# Mutations in a minibinder against a Pleurotus DUF5648 protein

The site on this DUF5648 domain-containing protein from Pleurotus posed a mixed chemical problem. A helix presented a tryptophan and aliphatic side chains among a glutamate and lysines, with a strand alongside. A binder had to cover the nonpolar surface while accommodating charges of both signs.

Target sequence: MKFSFGLIASAFLAVQAAALPSSAEVAKNLSRDAAICPTFNFVPALFSAYNSNLTDHYYATSELEMLKIWVKRGYTPILVNARIFEEQKVSTVPLFRLYNKAAQDHYYTIDEVERQEKKNQGYEDKAIVGYVYASPICGSTPWHRMYNTKLQDHYYTPDPNQVKDAVSRGYVWEAIAAYVYMP

Starting 63-residue minibinder: MEALKKFIKALLNFVEVLQEKYGDEKDMPDELTEEQKKAIKKGLKEIYNIILALFRLARALAQ

Predicted structure:
């Protein structure tokens, strides 16, 4: 007998068990089915800067803010890092900036669990930088977060080549922090 | 580049002092007319626009 009742029953039960998604999977499937994308003519630039004395990266959409930290705080502008919304659009969530004075490190997250964990580690809420996607919808791409323990620095980029370069310099890939548009 | 950065910093510090003293109508002298108050607010905005233009120039020169 090539097929037994016990084998068929096991396959049937496995299929039914695999068809019962977790609450996280249900939320993801619902989001995919109901994804609505904003209409926009352009998406604002997310500027980046680096302070080599503090070993710290900084990100903002405000050009005046970037100018102020350049001349007052020693954060040298880098290229436009990404494009994100300045105001909340449909299907977007806030991108939070946190800062730890002892580490001299800025941290960016959309995730409330990460945000609370960083606050427990001595990071303080500073601002909502802008609005981004929590999943790869509406033509968005991963915004990668890397960390260097020696420098105590979080570095973010949507560019896979910049991720590889950062890893070669001692950064470790940590997570996809958000989904953004390319610069 | 360092000279341009120092100039921009000085200009920013100067305009921030003006903004602190004159940027809110409640801080302006009561003797000022509405036209004078509008001219001050417009002048402050124009100075900030010049500072931003210089910043964009600095970024372009660094490329």
């Amino acid at each position: 007998m090539k097929f037994s009742f016990g084998l068929i029953a096991s396959a049937f039960l496995a299929v039914q068990a695999a068809a019962l998604p977790s609450s996280a999977e249900v939320a993801k499937n619902l989001s995919r089915d109901a994804a609505i994308c904003p209409t926009f003519n352009f998406v604002p630039a997310l500027f980046s800067a680096y302070n080599s004395n503090l070993t710290d990266h900084y990100y903002a959409t405000s050009e005046l803010e970037m100018l102020k930290i350049w001349v007052k705080r020693g954060y040298t502008p880098i290229l436009v890092n990404a494009r994100i919304f300045e105001e909340q659009k449909v299907s977007t969530v806030p991108l939070f900036r946190l800062y730890n004075k002892a580490a001299q490190d800025h941290y960016y997250t959309i995730d409330e669990v990460e945000r609370q964990e960083k606050k427990n580690q001595g990071y303080e809420d500073k601002a909502i930088v802008g609005y981004v996607y929590a999943s790869p919808i509406c033509g968005s791409t991963p915004w990668h977060r890397m960390y260097n323990t020696k420098l105590q620095d979080h570095y973010y980029t949507p560019d896979p080549n910049q991720v590889k370069d950062a890893v070669s310099r001692g950064y470790v890939w940590e997570a996809i922090a958000a989904y953004v548009y390319m610069p | 580049m360092e000279a341009l950065k120092k100039f921009i910093k000085a200009l920013l510090n100067f305009v921030e002092v003006l903004q602190e003293k004159y940027g809110d109508e409640k801080d302006m002298p009561d003797e000022l007319t509405e036209e004078q108050k509008k001219a001050i607010k417009k002048g402050l905005k124009e100075i900030y626009n010049i500072i931003l233009a210089l910043f964009r120039l600095a970024r372009a020169l660094a490329q």

All structures and binding outcomes here were computed, not measured.

In the starting model, binder helix 1 lay against target Leu67, Trp70 and Val71, and binder Glu16 formed salt bridges with target Lys68 and Lys72. Helix 2 ran from target Leu64 past Trp70 toward Pro77, with binder Arg56 and Arg59 pairing with target Glu63. Each variant was made from the current lead, the best design up to that point. Mutations always refer to the binder.

## Ala62Met

Ala62, at the end of helix 2, had no steady target contact. With Ala62Met included, the binder was predicted to outbind the starting design, and it became the current lead. Methionine reached target Trp70, Pro77 and Ile78, while binder Phe55 and Arg59 shifted from Pro77 to Ile78. The longer side chain probably covered nonpolar surface beyond alanine's reach.

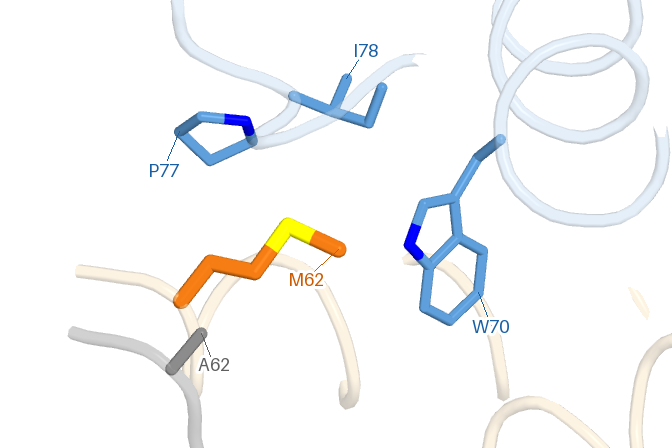
Ala62Met beside target Trp70, Pro77 and Ile78, with the old side chain gray, the new one orange and target residues blue. Dashes in these pictures mark polar contacts in a single prediction; a bond that most other predictions lack is treated as absent in the text.

## Met62Lys

Met62 rested against target Trp70, Pro77 and Ile78. Edited by Met62Lys, the binder was expected to bind less strongly, so methionine stayed. Lysine gave up those contacts for a hydrogen bond to target Thr76, which apparently did not repay the lost nonpolar packing.

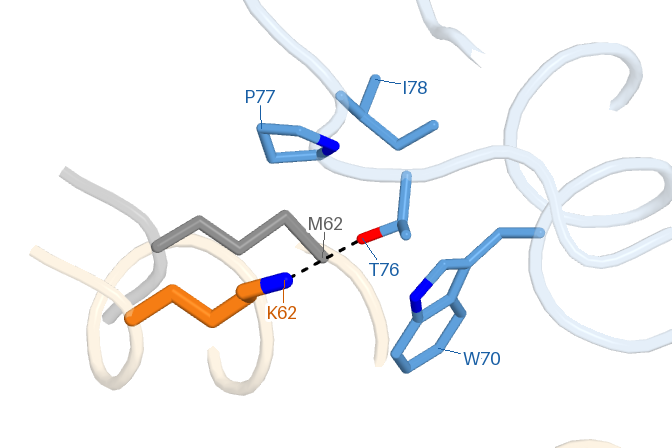
Met62Lys with target Trp70, Thr76, Pro77 and Ile78.

## Leu11Ile, Ile51Leu and Phe55Tyr

Leu11 had no steady target contact, Ile51 touched target Leu67, and Phe55 lay among target Glu63, Met66, Leu67, Trp70 and Ile78. In the model, these mutations appeared to leave the binder better at binding, and all three entered the current lead.

Ile11 remained off the interface and Leu51 only grazed Leu67. Tyr55 kept Met66, Leu67 and Trp70, exchanging Glu63 and Ile78 for Pro77. Binder Ile8 gained target Val71, Arg59 returned to Pro77, and Met62 left Ile78. The interface seemed to have resettled, but no single mutation could be credited.

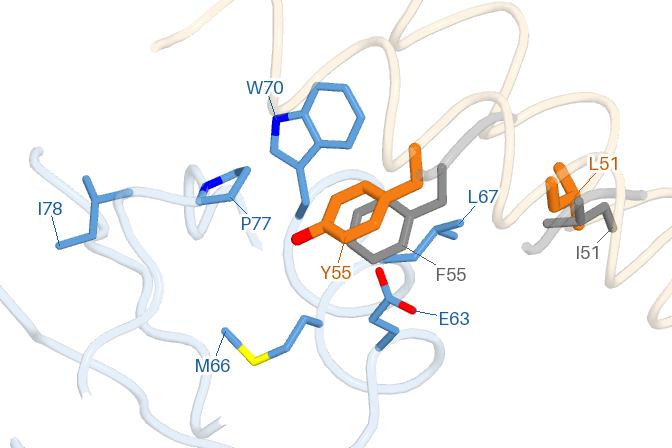
Phe55Tyr and Ile51Leu with target Glu63, Met66, Leu67, Trp70, Pro77 and Ile78.

## Leu12Met, Leu51Met and Leu52Tyr

Leu12 lay against target Lys68 and Lys72, Leu51 skimmed target Leu67, and Leu52 met target Glu63 and Leu64. The predicted outcome was a large loss of affinity, and the variant was dropped. No reliable bound arrangement emerged, so contacts could not explain the loss or assign it to one mutation.

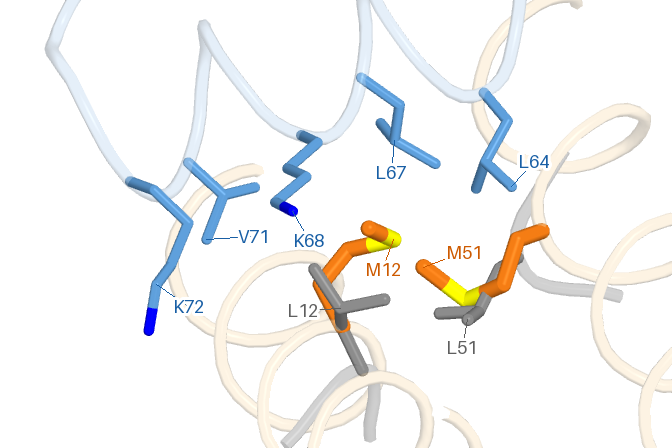
Leu12Met and Leu51Met with target Leu64, Leu67, Lys68, Val71 and Lys72.

## Lys9Phe, Asn13Asp and Met62His

Lys9 touched target Val71, Asn13 brushed target Lys72, and Met62 covered target Trp70 and Pro77. When these mutations were introduced, predicted binding declined sharply, and none was kept. Phe9 added Lys72, Asp13 had no steady contact, and His62 touched Trp70, Thr76 and Pro77. The contacts offered no clear explanation, although the more polar histidine may have suited this patch less well than methionine.

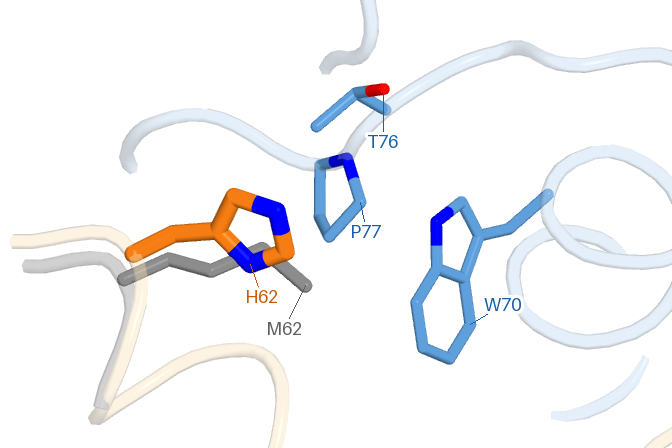
Met62His with target Trp70, Thr76 and Pro77.

## Leu51Tyr

Leu51 made only marginal contact with target Leu67. With Leu51Tyr included, the binder was predicted to fall far short of the current lead, which stood. The model could not place the variant confidently. A bulky ring may have disturbed packing between the binder's helices or crowded the interface.

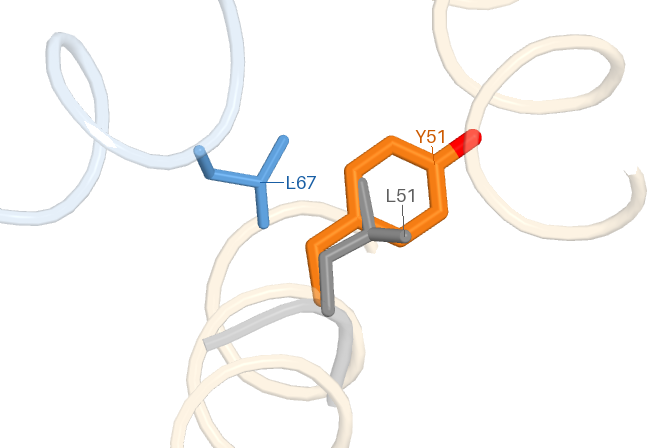
Leu51Tyr with target Leu67.

## Leu12Gln

Leu12, in helix 1, leaned on target Lys68 and Lys72. Edited by Leu12Gln, the binder was expected to bind much less strongly, so leucine stayed. Glutamine contacted target Leu67 and Val71 instead, binder Asn13 hydrogen-bonded to Lys72, and Leu51 drew closer to Leu67. Leucine probably suited the lysines' hydrocarbon stems, whereas glutamine put a polar amide against nonpolar residues.

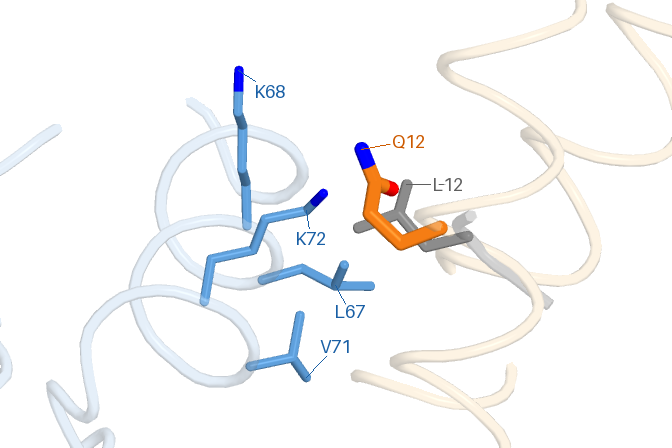
Leu12Gln with target Leu67, Lys68, Val71 and Lys72.

## Met1Val, Tyr55Met and Gln63Phe

Met1 touched target Trp70, Tyr55 sat among target Met66, Leu67, Trp70 and Pro77, and binder Gln63 hydrogen-bonded to the backbone of target Ile78. In the model, this variant appeared far worse at binding and was set aside.

Val1 scarcely reached Trp70, and Phe63 lost the hydrogen bond and only grazed Pro77. Met55 traded Met66 and Pro77 for target Glu63 and Ile78. Binder Arg59 also lost its Glu63 salt bridge and its contact with target Phe47. Any of these changes could have contributed.

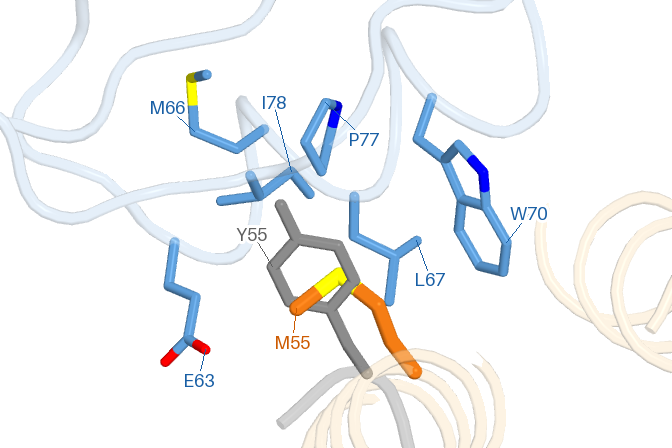
Tyr55Met with target Glu63, Met66, Leu67, Trp70, Pro77 and Ile78.

## Lys9Glu, Ala10Gly and Tyr55Phe

Lys9 touched target Val71, Ala10 had no steady contact, and Tyr55 met target Met66, Leu67, Trp70 and Pro77. The predicted outcome was essentially unchanged affinity, and the current lead stood. Glu9 and Phe55 kept their predecessors' contacts, and Gly10 made no steady ones. Unless effects cancelled, neither the positive charge at position 9 nor the tyrosine hydroxyl was essential.

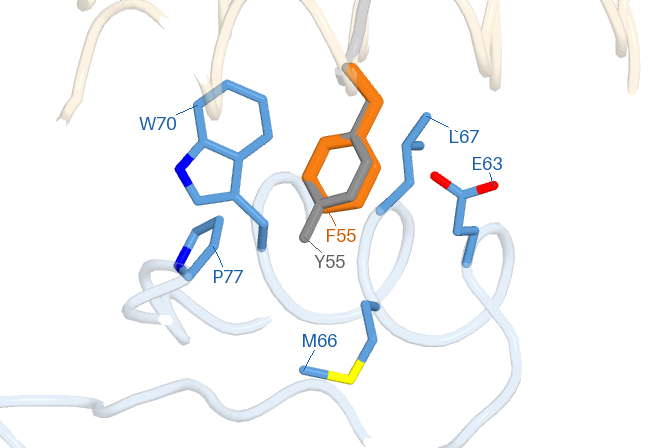
Tyr55Phe with target Glu63, Met66, Leu67, Trp70 and Pro77.

## Ile8Leu, Arg56Glu and Ala58Ser

Ile8 contacted target Leu67, Trp70 and Val71, Arg56 formed a salt bridge with target Glu63, and Ala58 touched Trp70. When these mutations were introduced, predicted binding fell steeply, and they were discarded. Leu8 lost Val71, Ser58 still touched Trp70, and Glu56 placed a negative charge beside Glu63. Repulsion replacing attraction was a plausible cause, though it was not tested alone.

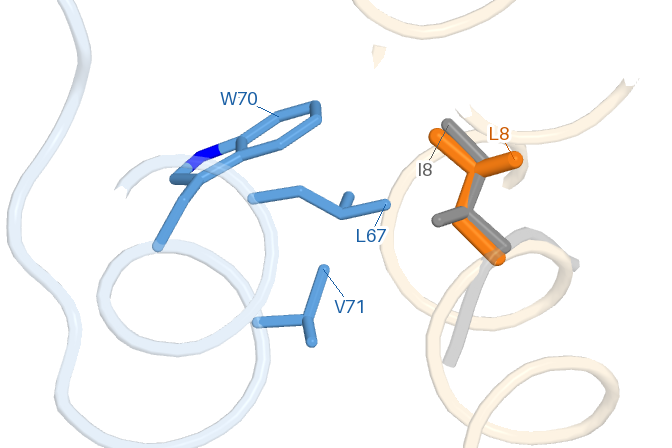
Ile8Leu with target Leu67, Trp70 and Val71.

## Leu52Ala

Leu52, in helix 2, lay against target Glu63 and Leu64. With Leu52Ala included, the binder was predicted to underperform the current lead by a wide margin, so leucine stayed. Alanine lost Leu64 and hardly reached Glu63, and binder Arg59 lost its salt bridge. A methyl group was probably too small to fill this space.

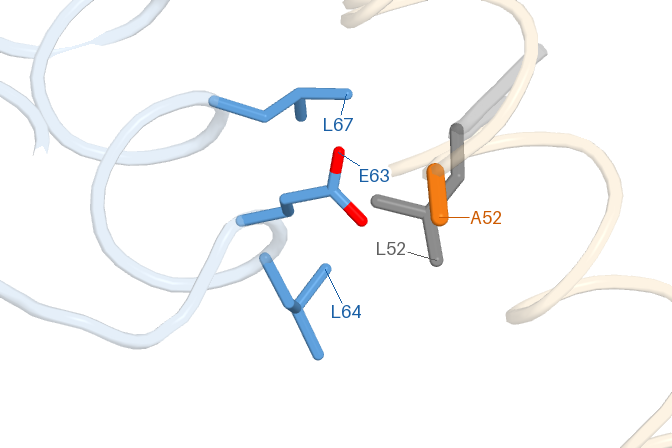
Leu52Ala with target Glu63, Leu64 and Leu67.

## Leu51Gln

Leu51 just brushed target Leu67. Edited by Leu51Gln, the binder was expected to bind far less strongly, and the mutation was dropped. Glutamine touched Leu67 just as lightly, but the salt bridges from binder Glu16 to target Lys68 and binder Arg59 to target Glu63 disappeared. Together with the tyrosine result, this suggested that a medium-sized nonpolar residue here helped position the helices.

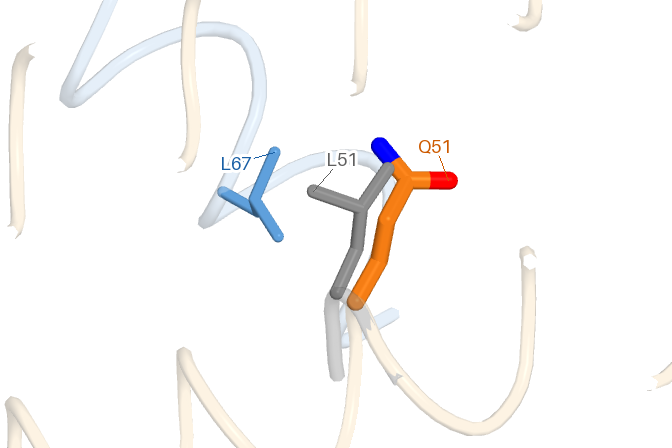
Leu51Gln with target Leu67.

## Lys5Glu

Lys5, in helix 1, lay across target Trp70 and Val71. In the model, Lys5Glu appeared to leave the binder far worse at binding, so lysine stayed. The complex was too uncertain for contacts to be read. Shorter, negative glutamate may have been poorly suited to the tryptophan ring and the carbonyls at the end of the target helix.

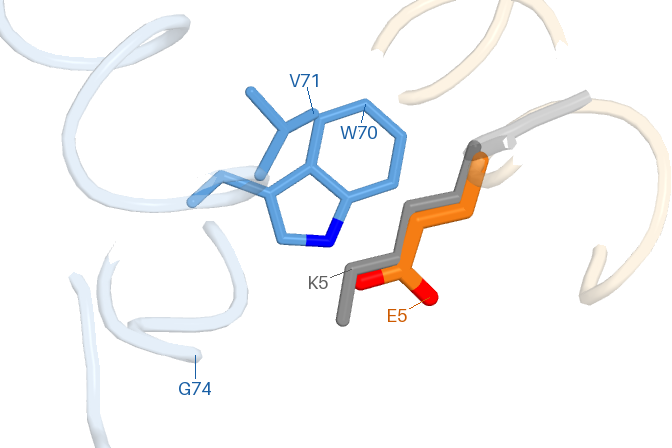
Lys5Glu with target Trp70, Val71 and Gly74.

## Leu44Ile, Leu52Met and Tyr55Phe

Leu44 had no steady contact, Leu52 met target Glu63 and Leu64, and Tyr55 touched target Met66, Leu67, Trp70 and Pro77. The predicted outcome was about the same affinity, leaving the current lead in place. Ile44 stayed off the interface, Met52 kept leucine's contacts and added Leu67, and Phe55 exchanged Pro77 for Glu63 and Ile78. Methionine seemingly supplied the nonpolar bulk that alanine had lacked.

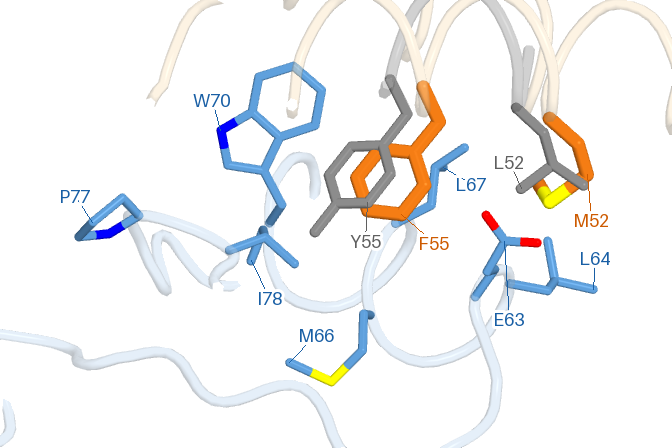
Tyr55Phe and Leu52Met with target Glu63, Leu64, Met66, Leu67, Trp70, Pro77 and Ile78.

## Leu12Phe, Leu51Val and Tyr55Phe

Leu12 contacted target Lys68 and Lys72, Leu51 grazed target Leu67, and Tyr55 covered the patch around target Trp70. When these mutations were introduced, predicted binding declined, and none was retained.

Phe12 added target Leu64 and Leu67, Val51 still only skimmed Leu67, and Phe55 again shifted toward target Ile78. Binder Ile8 lost Leu67 and Val71, perhaps displaced by the new ring at position 12. Since Phe55 had been tolerated in other variants, positions 12 and 51 were the likelier causes.

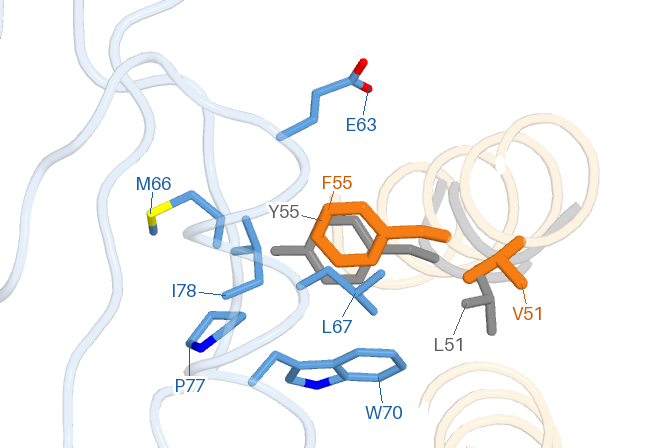
Tyr55Phe and Leu51Val with target Glu63, Met66, Leu67, Trp70, Pro77 and Ile78.

## Lys5Arg

Lys5 rested on target Trp70 and Val71. With Lys5Arg included, the binder was predicted to track the current lead closely, and lysine was retained. Arginine kept both contacts and added a hydrogen bond to the Val71 backbone, without evident benefit. Set against the glutamate result, this suggested that a long, positive side chain was what mattered.

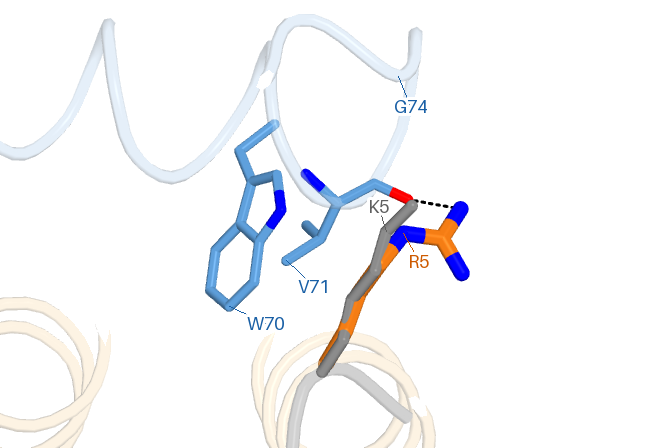
Lys5Arg with target Trp70, Val71 and Gly74.

## Final design

The best design carried Leu11Ile, Ile51Leu, Phe55Tyr and Ala62Met. It was predicted to bind far better than the starting design, with a confidently modelled interface.

Final sequence: MEALKKFIKAILNFVEVLQEKYGDEKDMPDELTEEQKKAIKKGLKEIYNILLALYRLARALMQ

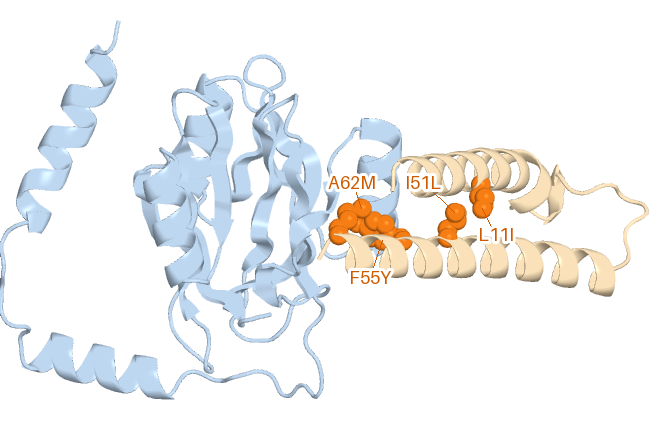
The whole final complex, with the target pale blue, the binder pale orange and side chains that differ from the start as orange spheres.

## What the predictions favored

The predictions favored nonpolar coverage of target Leu67, Trp70, Val71 and Pro77. On the binder, this came from Ile8, tyrosine or phenylalanine at 55, and methionine at 62, supported by Met1 and Ala58. Position 5 suited lysine or arginine, position 12 leucine, and position 52 leucine or methionine. Position 51 suited a medium-sized aliphatic residue such as leucine despite little direct contact.

Around this core, the favored design paired Glu16 with target Lys68 and Lys72, paired Arg56 and Arg59 with target Glu63, and hydrogen-bonded Gln63 to the target Ile78 backbone. None of these residues was mutated alone.

Single mutations argued against glutamate at 5, glutamine at 12 or 51, tyrosine at 51, alanine at 52 and lysine at 62. Combined mutations more tentatively argued against an acid at 56 and losing the ring at 55. Added hydrogen bonds did not compensate for lost nonpolar fit in these models.